A lysine, the only one in the binding site, projected from a helix of the target toward a glutamate of the antibody. The target was a Ner winged helix-turn-helix DNA-binding domain-containing protein from Hyphomicrobiales, and the binder was an antibody Fv. All structures and binding changes described here were computed, and none was measured.

Target sequence: MATNWTKQAIIFALRERGTNAAKLAETAKMSRFTLYGGMERPSPKVHDLISEALGVPRQKIWPQFYDQDGRRTGLINASRAA

Starting antibody: VH: EVQLVQSGAEVKKPGASVKVSCKASGYTFIYSLFYWVRQAPGQGLEWIGEIMPLTLNTNFNEKFKSRATLTVDTSTSTAYLELSSLRSEDTAVYYCARALLFDYWGQGTLVTVSS VL: DIQMTQSPSSLSASVGDRVTITCKASQNVKKFLAWFQQKPGKAPKGLIRSASTLESGVPSRFSGSGSGTDFTLTISSLQPEDFATYYCQQYYYIPLTFGQGTKVEIK

In silico complex, binder last:
Amino acid sequence: MATNWTKQAIIFALRERGTNAAKLAETAKMSRFTLYGGMERPSPKVHDLISEALGVPRQKIWPQFYDQDGRRTGLINASRAA
Amino acid sequence: EVQLVQSGAEVKKPGASVKVSCKASGYTFIYSLFYWVRQAPGQGLEWIGEIMPLTLNTNFNEKFKSRATLTVDTSTSTAYLELSSLRSEDTAVYYCARALLFDYWGQGTLVTVSS
Amino acid sequence: DIQMTQSPSSLSASVGDRVTITCKASQNVKKFLAWFQQKPGKAPKGLIRSASTLESGVPSRFSGSGSGTDFTLTISSLQPEDFATYYCQQYYYIPLTFGQGTKVEIK
Repeated sequence: MATNWTKQAIIFALRERGTNAAKLAETAKMSRFTLYGGMERPSPKVHDLISEALGVPRQKIWPQFYDQDGRRTGLINASRAA
Repeated sequence: EVQLVQSGAEVKKPGASVKVSCKASGYTFIYSLFYWVRQAPGQGLEWIGEIMPLTLNTNFNEKFKSRATLTVDTSTSTAYLELSSLRSEDTAVYYCARALLFDYWGQGTLVTVSS
Repeated sequence: DIQMTQSPSSLSASVGDRVTITCKASQNVKKFLAWFQQKPGKAPKGLIRSASTLESGVPSRFSGSGSGTDFTLTISSLQPEDFATYYCQQYYYIPLTFGQGTKVEIK
């Protein structure tokens, strides 16, 4: 089964695009806690924000939460989903 | 500076296999997707598949799924494409590309399949 | 699979001309579209990601627009070094698919 990107991989990718989690959270008027937490939870708002910032479809970053067409699957991932 | 350096050109017989390497440098290898793309002589670009070194997740173009294997060696920061059961139609330049949007490409590896 | 159709297949233009290349996707790919430039004997080079975002180091004469199914690459003032083949590519759906290419020749 495909697994989601780690938080570290997402943070690295943001940095390569000339931004970071703190800057993205500030621009989106969101706490850093909410943004960081959403990286590992089924949080479509956070996922769309990150997907847009990276230019990577959300289903490629979180294949445990989305099917190959980018639709939410309702699956409970192997990590601590809320 | 990010660099992707591929292995050299190969000549193969039909039915054989080929393994193309792509050595990465200048970034943290495990955090970027690797894509494999090929281009037959005088033709356009065709996506073969992808691998995420951190998770080992793969996705394939169904056309290649039964014959292609994507692997990585994190100790050498190298990605590999192996394509088996080669046919003359597999003659192409094979490219690796790093990152999210193909922003860094290897120089290409010509694979010629002839009898 | 998502079919990507480029128009025109080839064109000839003079230095200084505005060149427009279009790309149509058979289904909605949102903004997940890239443009590449490829010169003979060379690997493709990324020009634009996310339909309109220029890659680092790409001259400002290149621009991209569109979303959904209809996309455009524009070169505002063609230069001699812009002789190349241009490809669009969608990366929303699996498999990733490219347009057939547009060859730009300088008169």

Numbering runs sequentially along each chain and follows no antibody convention. Antibody residues are marked heavy or light, and all others belong to the target.

Initially, that lysine, Lys60, formed a salt bridge with heavy Glu50, as did Glu16 with heavy Arg98. Heavy Tyr31 lay against Gln8, Ala9 and Phe12, while light Phe32 and light Tyr92 met at Pro57.

## Mutant 1

Light F32Y, R49E and Y92I together scored level with the starting design, which was retained. Light Glu49 replaced a like-charge encounter with a salt bridge to Arg17, and light Tyr32 preserved the phenylalanine's contacts. Light Ile92, however, lost Asp69 and the packing against Gln59. Gain and loss may have cancelled.

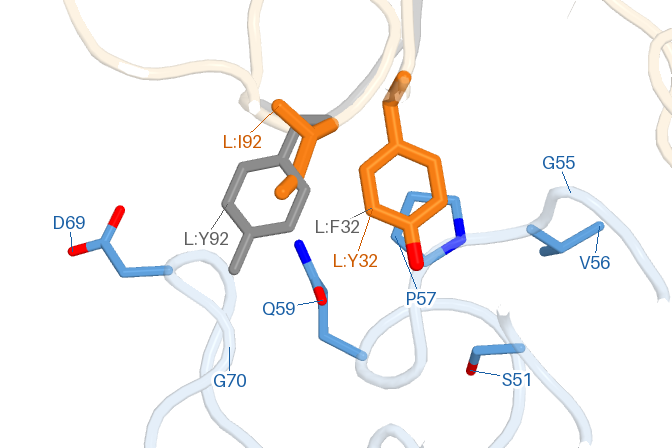
Light F32Y and Y92I near Pro57, Gln59 and Asp69, with old side chains gray, new ones orange and target residues blue. Each close-up shows one of several predicted models, with close polar atoms joined by dashes; the text follows the consensus of the predictions, so the two can differ.

## Mutant 2

Heavy L101R with light S52F and Y91L was predicted to boost binding, and all were carried forward. Heavy Arg101 only grazed Glu16, light Leu91 brushed Pro57 and Lys60, and light Phe52 found no lasting partner, so their own contacts explained little. The benefit may have been indirect, since light Glu55 gained a salt bridge to Arg17 and heavy Glu50 settled against Lys60.

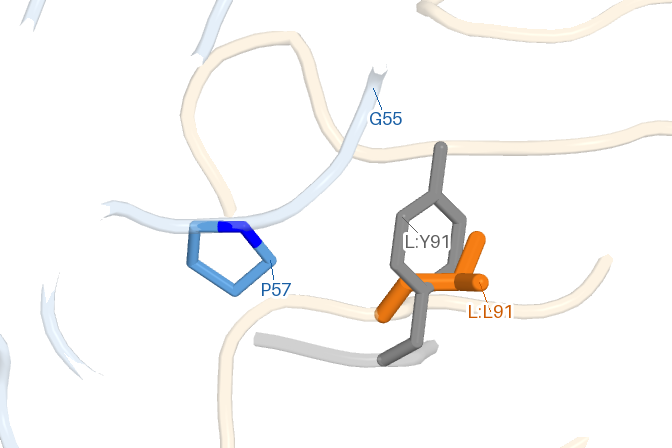
Light Y91L beside Gly55 and Pro57.

## Mutant 3

Heavy L54F with light Y93F and L96K scored below the best design so far. The new phenylalanines maintained contact with Thr6 and Asp69, respectively. Light Lys96 brought a positive charge close to Lys60, making repulsion a plausible cause, although heavy Met52 also left Trp5.

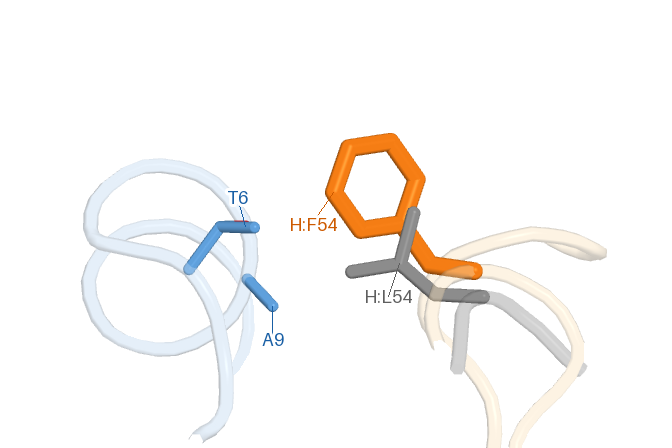
Heavy L54F near Thr6 and Ala9.

## Mutant 4

Pairing heavy Y31R with light L91V was predicted to diminish binding. Heavy Arg31 held Phe12 but gave up Gln8 and Ala9, suggesting that a flexible, charged chain covered this helix less well than a ring. Light Val91, like the leucine, made only glancing contact.

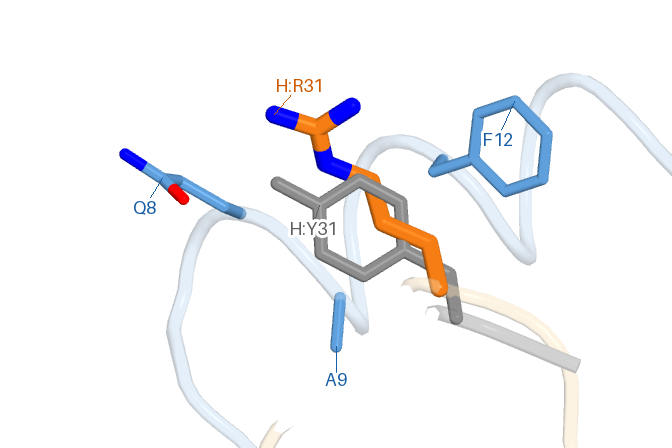
Heavy Y31R with Gln8, Ala9 and Phe12.

## Mutant 5

Heavy T28V and N57F with light S50T scored far below the best design so far. Heavy Phe57 still touched Ala2, but lacked the amide that had hydrogen-bonded to the Thr3 backbone. This seemed the likeliest cost, because the other mutated positions kept their contacts.

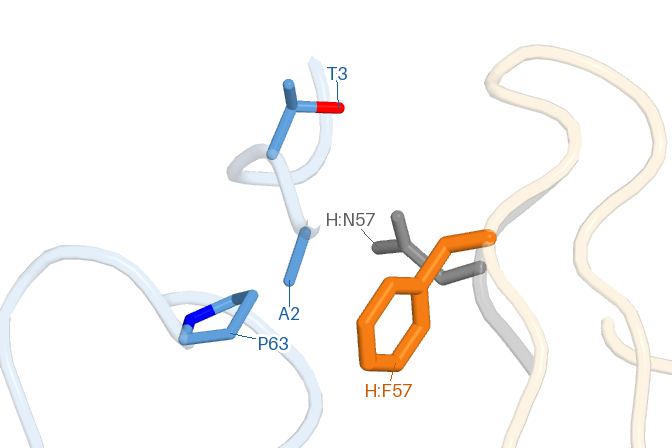
Heavy N57F near Ala2, Thr3 and Pro63.

## Mutant 6

Light F32R and S50R were predicted to diminish binding greatly. Neither arginine could be placed reliably in the model, so no new contacts were available to explain the result. Removing the ring that had covered Gly55, Val56 and Pro57 may have contributed.

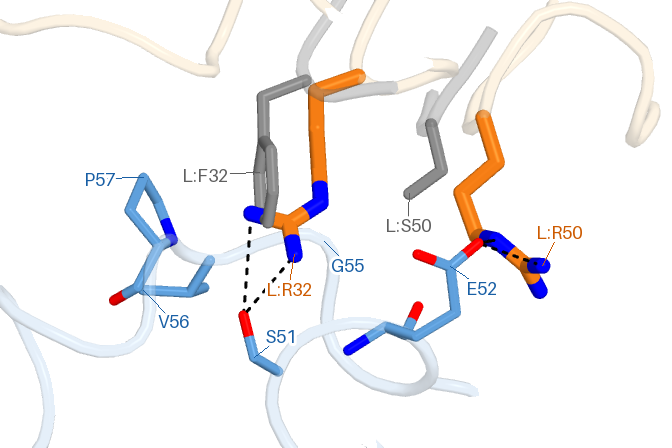
Light F32R and S50R with Glu52, Gly55, Val56 and Pro57.

## Mutant 7

The combination of heavy Y31W and R101N with light F32V scored far below the best design so far. Light Val32 reached Gly55 but not Val56 or Pro57, heavy Trp31 lost Gln8, and heavy Asn101 remained peripheral. Light Tyr92 also lost its hydrogen bond to Asp69, so the damage was possibly spread across both chains.

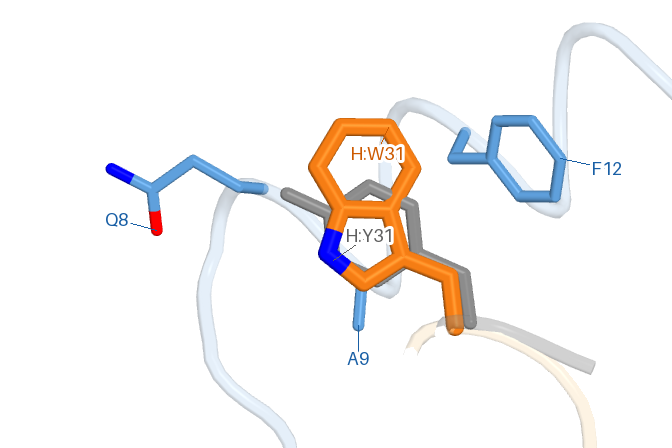
Heavy Y31W beside Gln8, Ala9 and Phe12.

## Mutant 8

Heavy Y31R and L100I, joined by light S50R, were predicted to diminish binding sharply. Heavy Arg31 again retained only Phe12, and packing at heavy position 100 moved from Ala13 to Arg17. Light Arg50 gained a hydrogen bond to the Glu52 backbone and some packing, apparently too little to compensate.

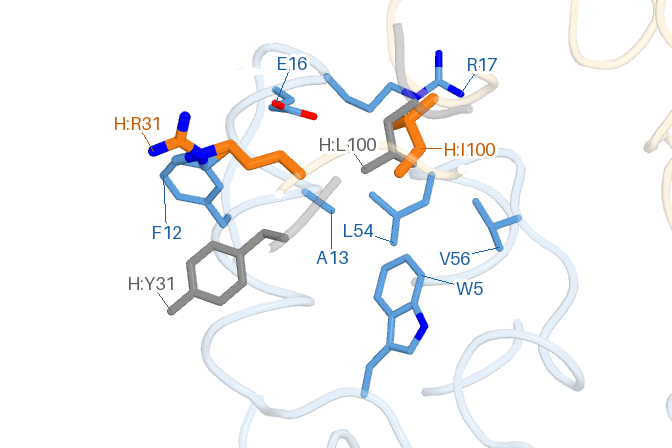
Heavy L100I and Y31R among Trp5, Phe12, Ala13 and Arg17.

## Mutant 9

With heavy L33H, E50D and R98T, the antibody scored far below the best design so far. Heavy His33 reached Trp5 and heavy Asp50 still paired with Lys60, but the short, neutral heavy Thr98 abandoned the salt bridge to Glu16. That loss probably mattered, as may the departure of light Phe32 and light Tyr92 from Pro57.

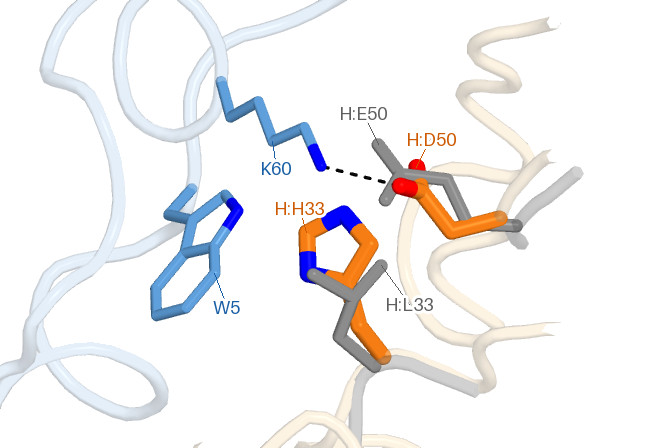
Heavy E50D and L33H with Trp5 and Lys60.

## Mutant 10

Heavy L33I and light L96E were predicted to boost binding, and this mutant became the best design so far. Heavy Leu33 had by now lost steady contact with the target, whereas isoleucine rested against the Trp5 ring. Light Glu96 formed a salt bridge with Lys60, which leucine had only skimmed. Either could have supplied the gain, though the charge pairing agreed with the setback seen when light position 96 held lysine.

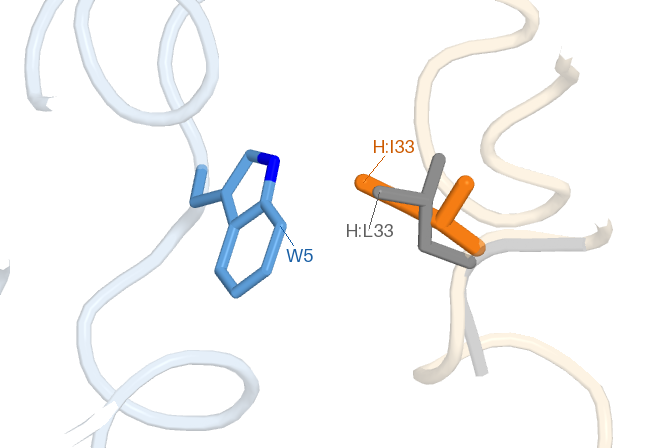
Heavy L33I beside Trp5.

## Mutant 11

Heavy T55D with light L91I scored far below the new best design. Heavy Asp55 added a hydrogen bond to Thr3, and light Ile91 pressed against Pro57. Heavy Met52 lost Trp5, but the contacts did not readily account for so large a drop.

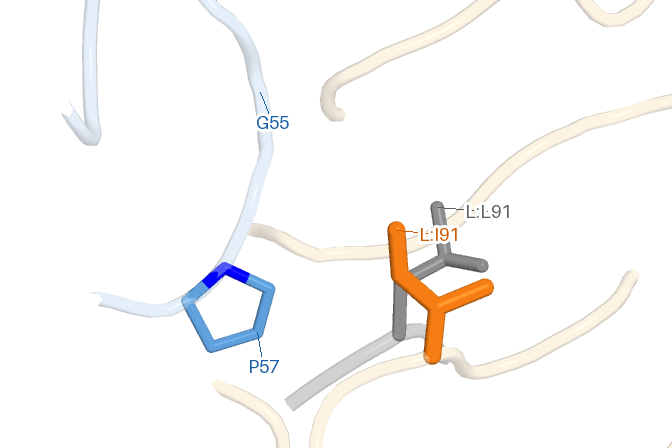
Light L91I near Gly55 and Pro57.

## Mutant 12

Heavy R101G and F102D left predicted binding essentially unchanged and were not kept. The backbone of heavy Gly101 took over a hydrogen bond to Arg17 from heavy Leu100, and heavy position 102 still had no stable partner. Light Lys31 lost a salt bridge to Glu52 without evident net cost.

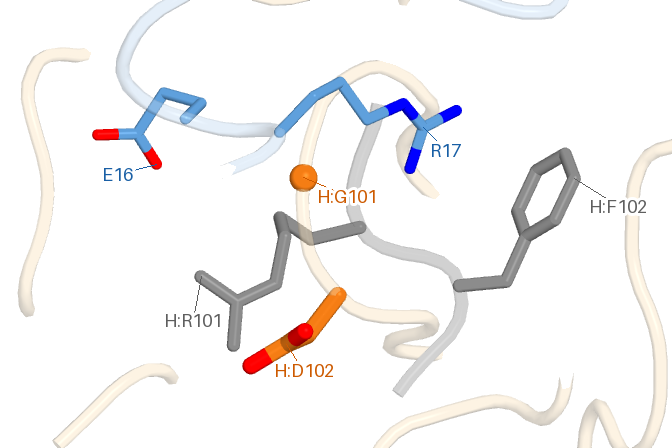
Heavy R101G and F102D with Glu16 and Arg17.

## Mutant 13

Heavy R98Y with light F32V and Y92D was predicted to diminish binding. Heavy Tyr98 offered Glu16 a hydrogen bond in place of a salt bridge. Both smaller light-chain residues withdrew from Pro57, although the backbone of light Asp92 still bonded to Gln59. Lost charge pairing and lost aromatic cover were both credible causes.

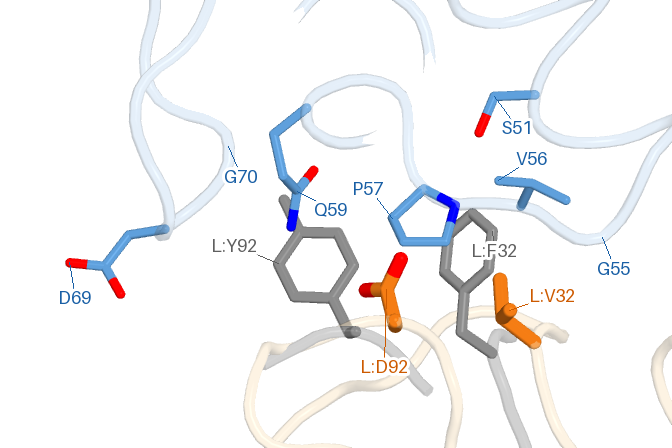
Light Y92D and F32V around Gly55, Pro57, Gln59 and Asp69.

## Mutant 14

Heavy N57F and R98Q with light S50K scored far below the best design so far. Heavy Phe57 gained Pro63 but forfeited the Thr3 hydrogen bond, and heavy Gln98 let go of Glu16. New packing, including light Lys50 against Gly55, seemingly could not replace these polar links.

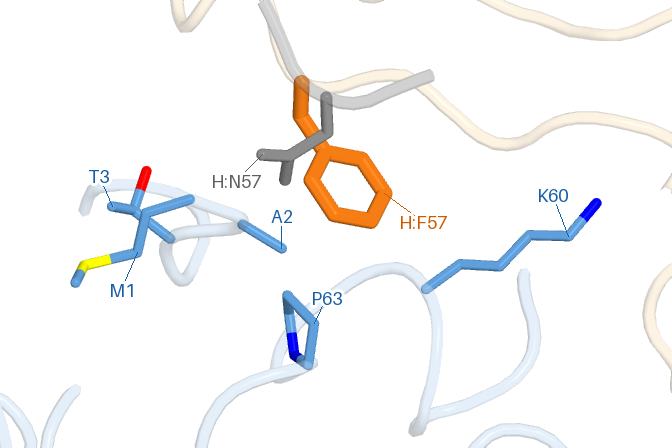
Heavy N57F among Ala2, Thr3, Lys60 and Pro63.

## Mutant 15

Heavy T28V and R101N with light Y93R scored on a par with the best design so far, which stayed in place. Light Arg93 turned packing against Asp69 into a salt bridge, while heavy Val28 lost Phe12 and heavy Asn101 hardly engaged. Tolerance of these heavy mutations here suggested that their companions had done the harm in mutants 5 and 7.

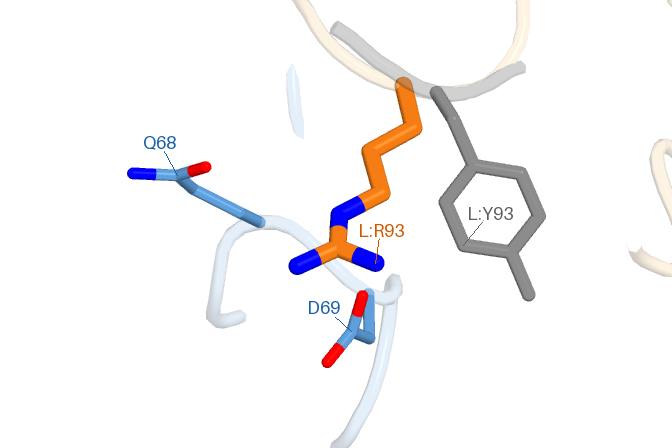
Light Y93R beside Gln68 and Asp69.

## Mutant 16

Together, heavy I33H, E50D and N57L were predicted to diminish binding severely. Heavy His33 hydrogen-bonded to Trp5, but the shortened heavy Asp50 scarcely reached Lys60, and heavy Leu57 could not bond to the Thr3 backbone. Those losses presumably outweighed the gain.

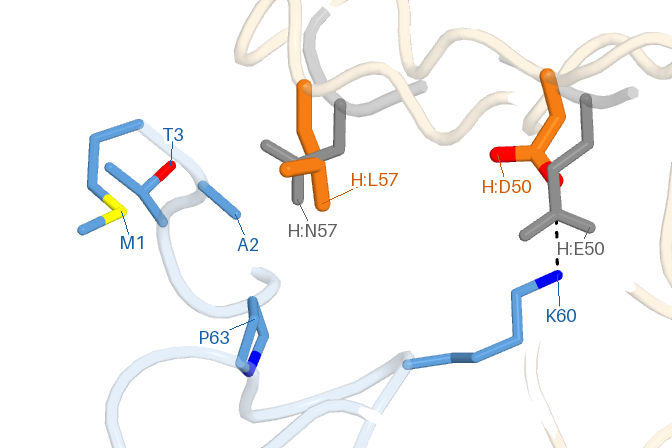
Heavy N57L and E50D near Ala2, Thr3 and Lys60.

## Mutant 17

Light L33Y, E55S and L91F scored above the best design so far and were adopted. Light Phe91 lay against Pro57, light Tyr33 made no lasting contact, and light Ser55 surrendered the salt bridge to Arg17. Meanwhile, heavy Thr28 traded Phe12 for hydrogen bonds to Glu16, and heavy Tyr31 released Gln8. Aromatic rings pair well with proline, but light Ile91 had also reached Pro57 in a losing mutant, so ring shape or the wider rearrangement may have mattered more than contact alone.

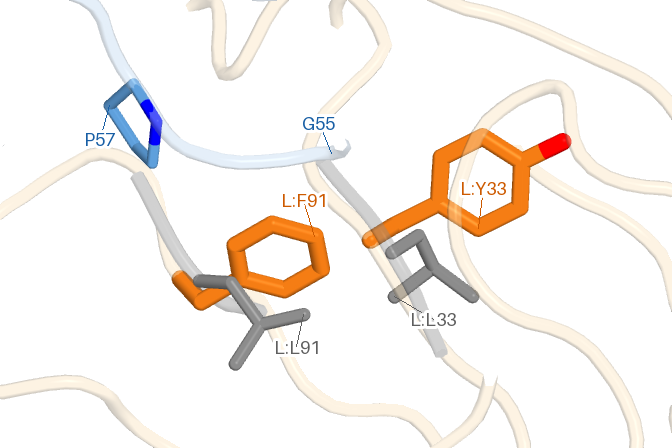
Light L91F and L33Y with Gly55 and Pro57.

## Mutant 18

Heavy N57S and light R49K were predicted to diminish binding. Though chemically conservative, each removed a hydrogen bond to the target backbone, at Thr3 and Gly55 respectively. Serine was perhaps too short, and lysine lacked arginine's broad array of donors.

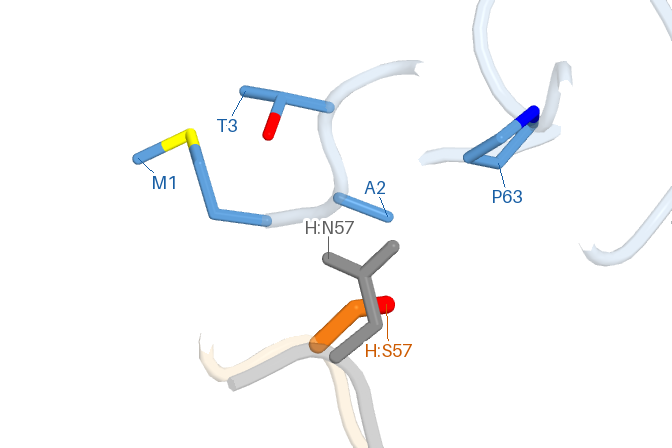
Heavy N57S beside Ala2, Thr3 and Pro63.

## The resulting design

Mutant 17 was the best overall and scored far above the start. It carried heavy L33I and L101R with light L33Y, S52F, E55S, Y91F and L96E.

Final antibody: VH: EVQLVQSGAEVKKPGASVKVSCKASGYTFIYSIFYWVRQAPGQGLEWIGEIMPLTLNTNFNEKFKSRATLTVDTSTSTAYLELSSLRSEDTAVYYCARALRFDYWGQGTLVTVSS VL: DIQMTQSPSSLSASVGDRVTITCKASQNVKKFYAWFQQKPGKAPKGLIRSAFTLSSGVPSRFSGSGSGTDFTLTISSLQPEDFATYYCQQFYYIPETFGQGTKVEIK

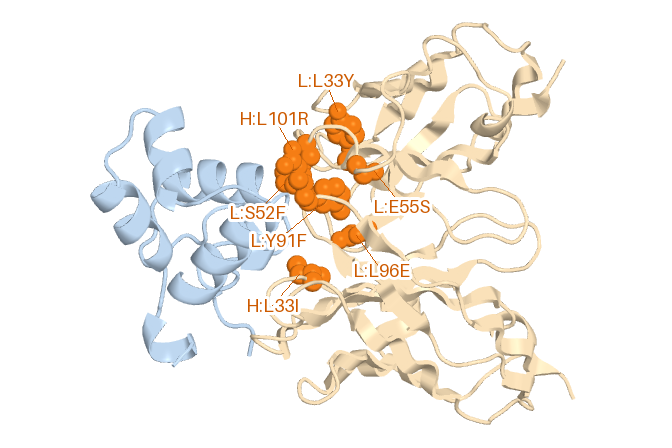
The final complex, with the target pale blue, the antibody pale orange and side chains that differ from the start as orange spheres.

Because no mutation was tested alone, the preferences at individual positions remained inferences. The predictions favored glutamates at heavy 50 and light 96 around Lys60, and asparagine at heavy 57 for the Thr3 backbone. They also favored aromatic rings at light 32, 91 and 92 around Pro57, tyrosine at heavy 31 along the Phe12 helix, and isoleucine at heavy 33 against Trp5. Every mutant that replaced heavy Arg98 lost ground, although its salt bridge was absent from the final interface.

The predictions argued against adding positive charge beside Lys60, shortening heavy Glu50, replacing heavy Asn57, or exchanging the rings at heavy 31 and light 32 for nonaromatic side chains.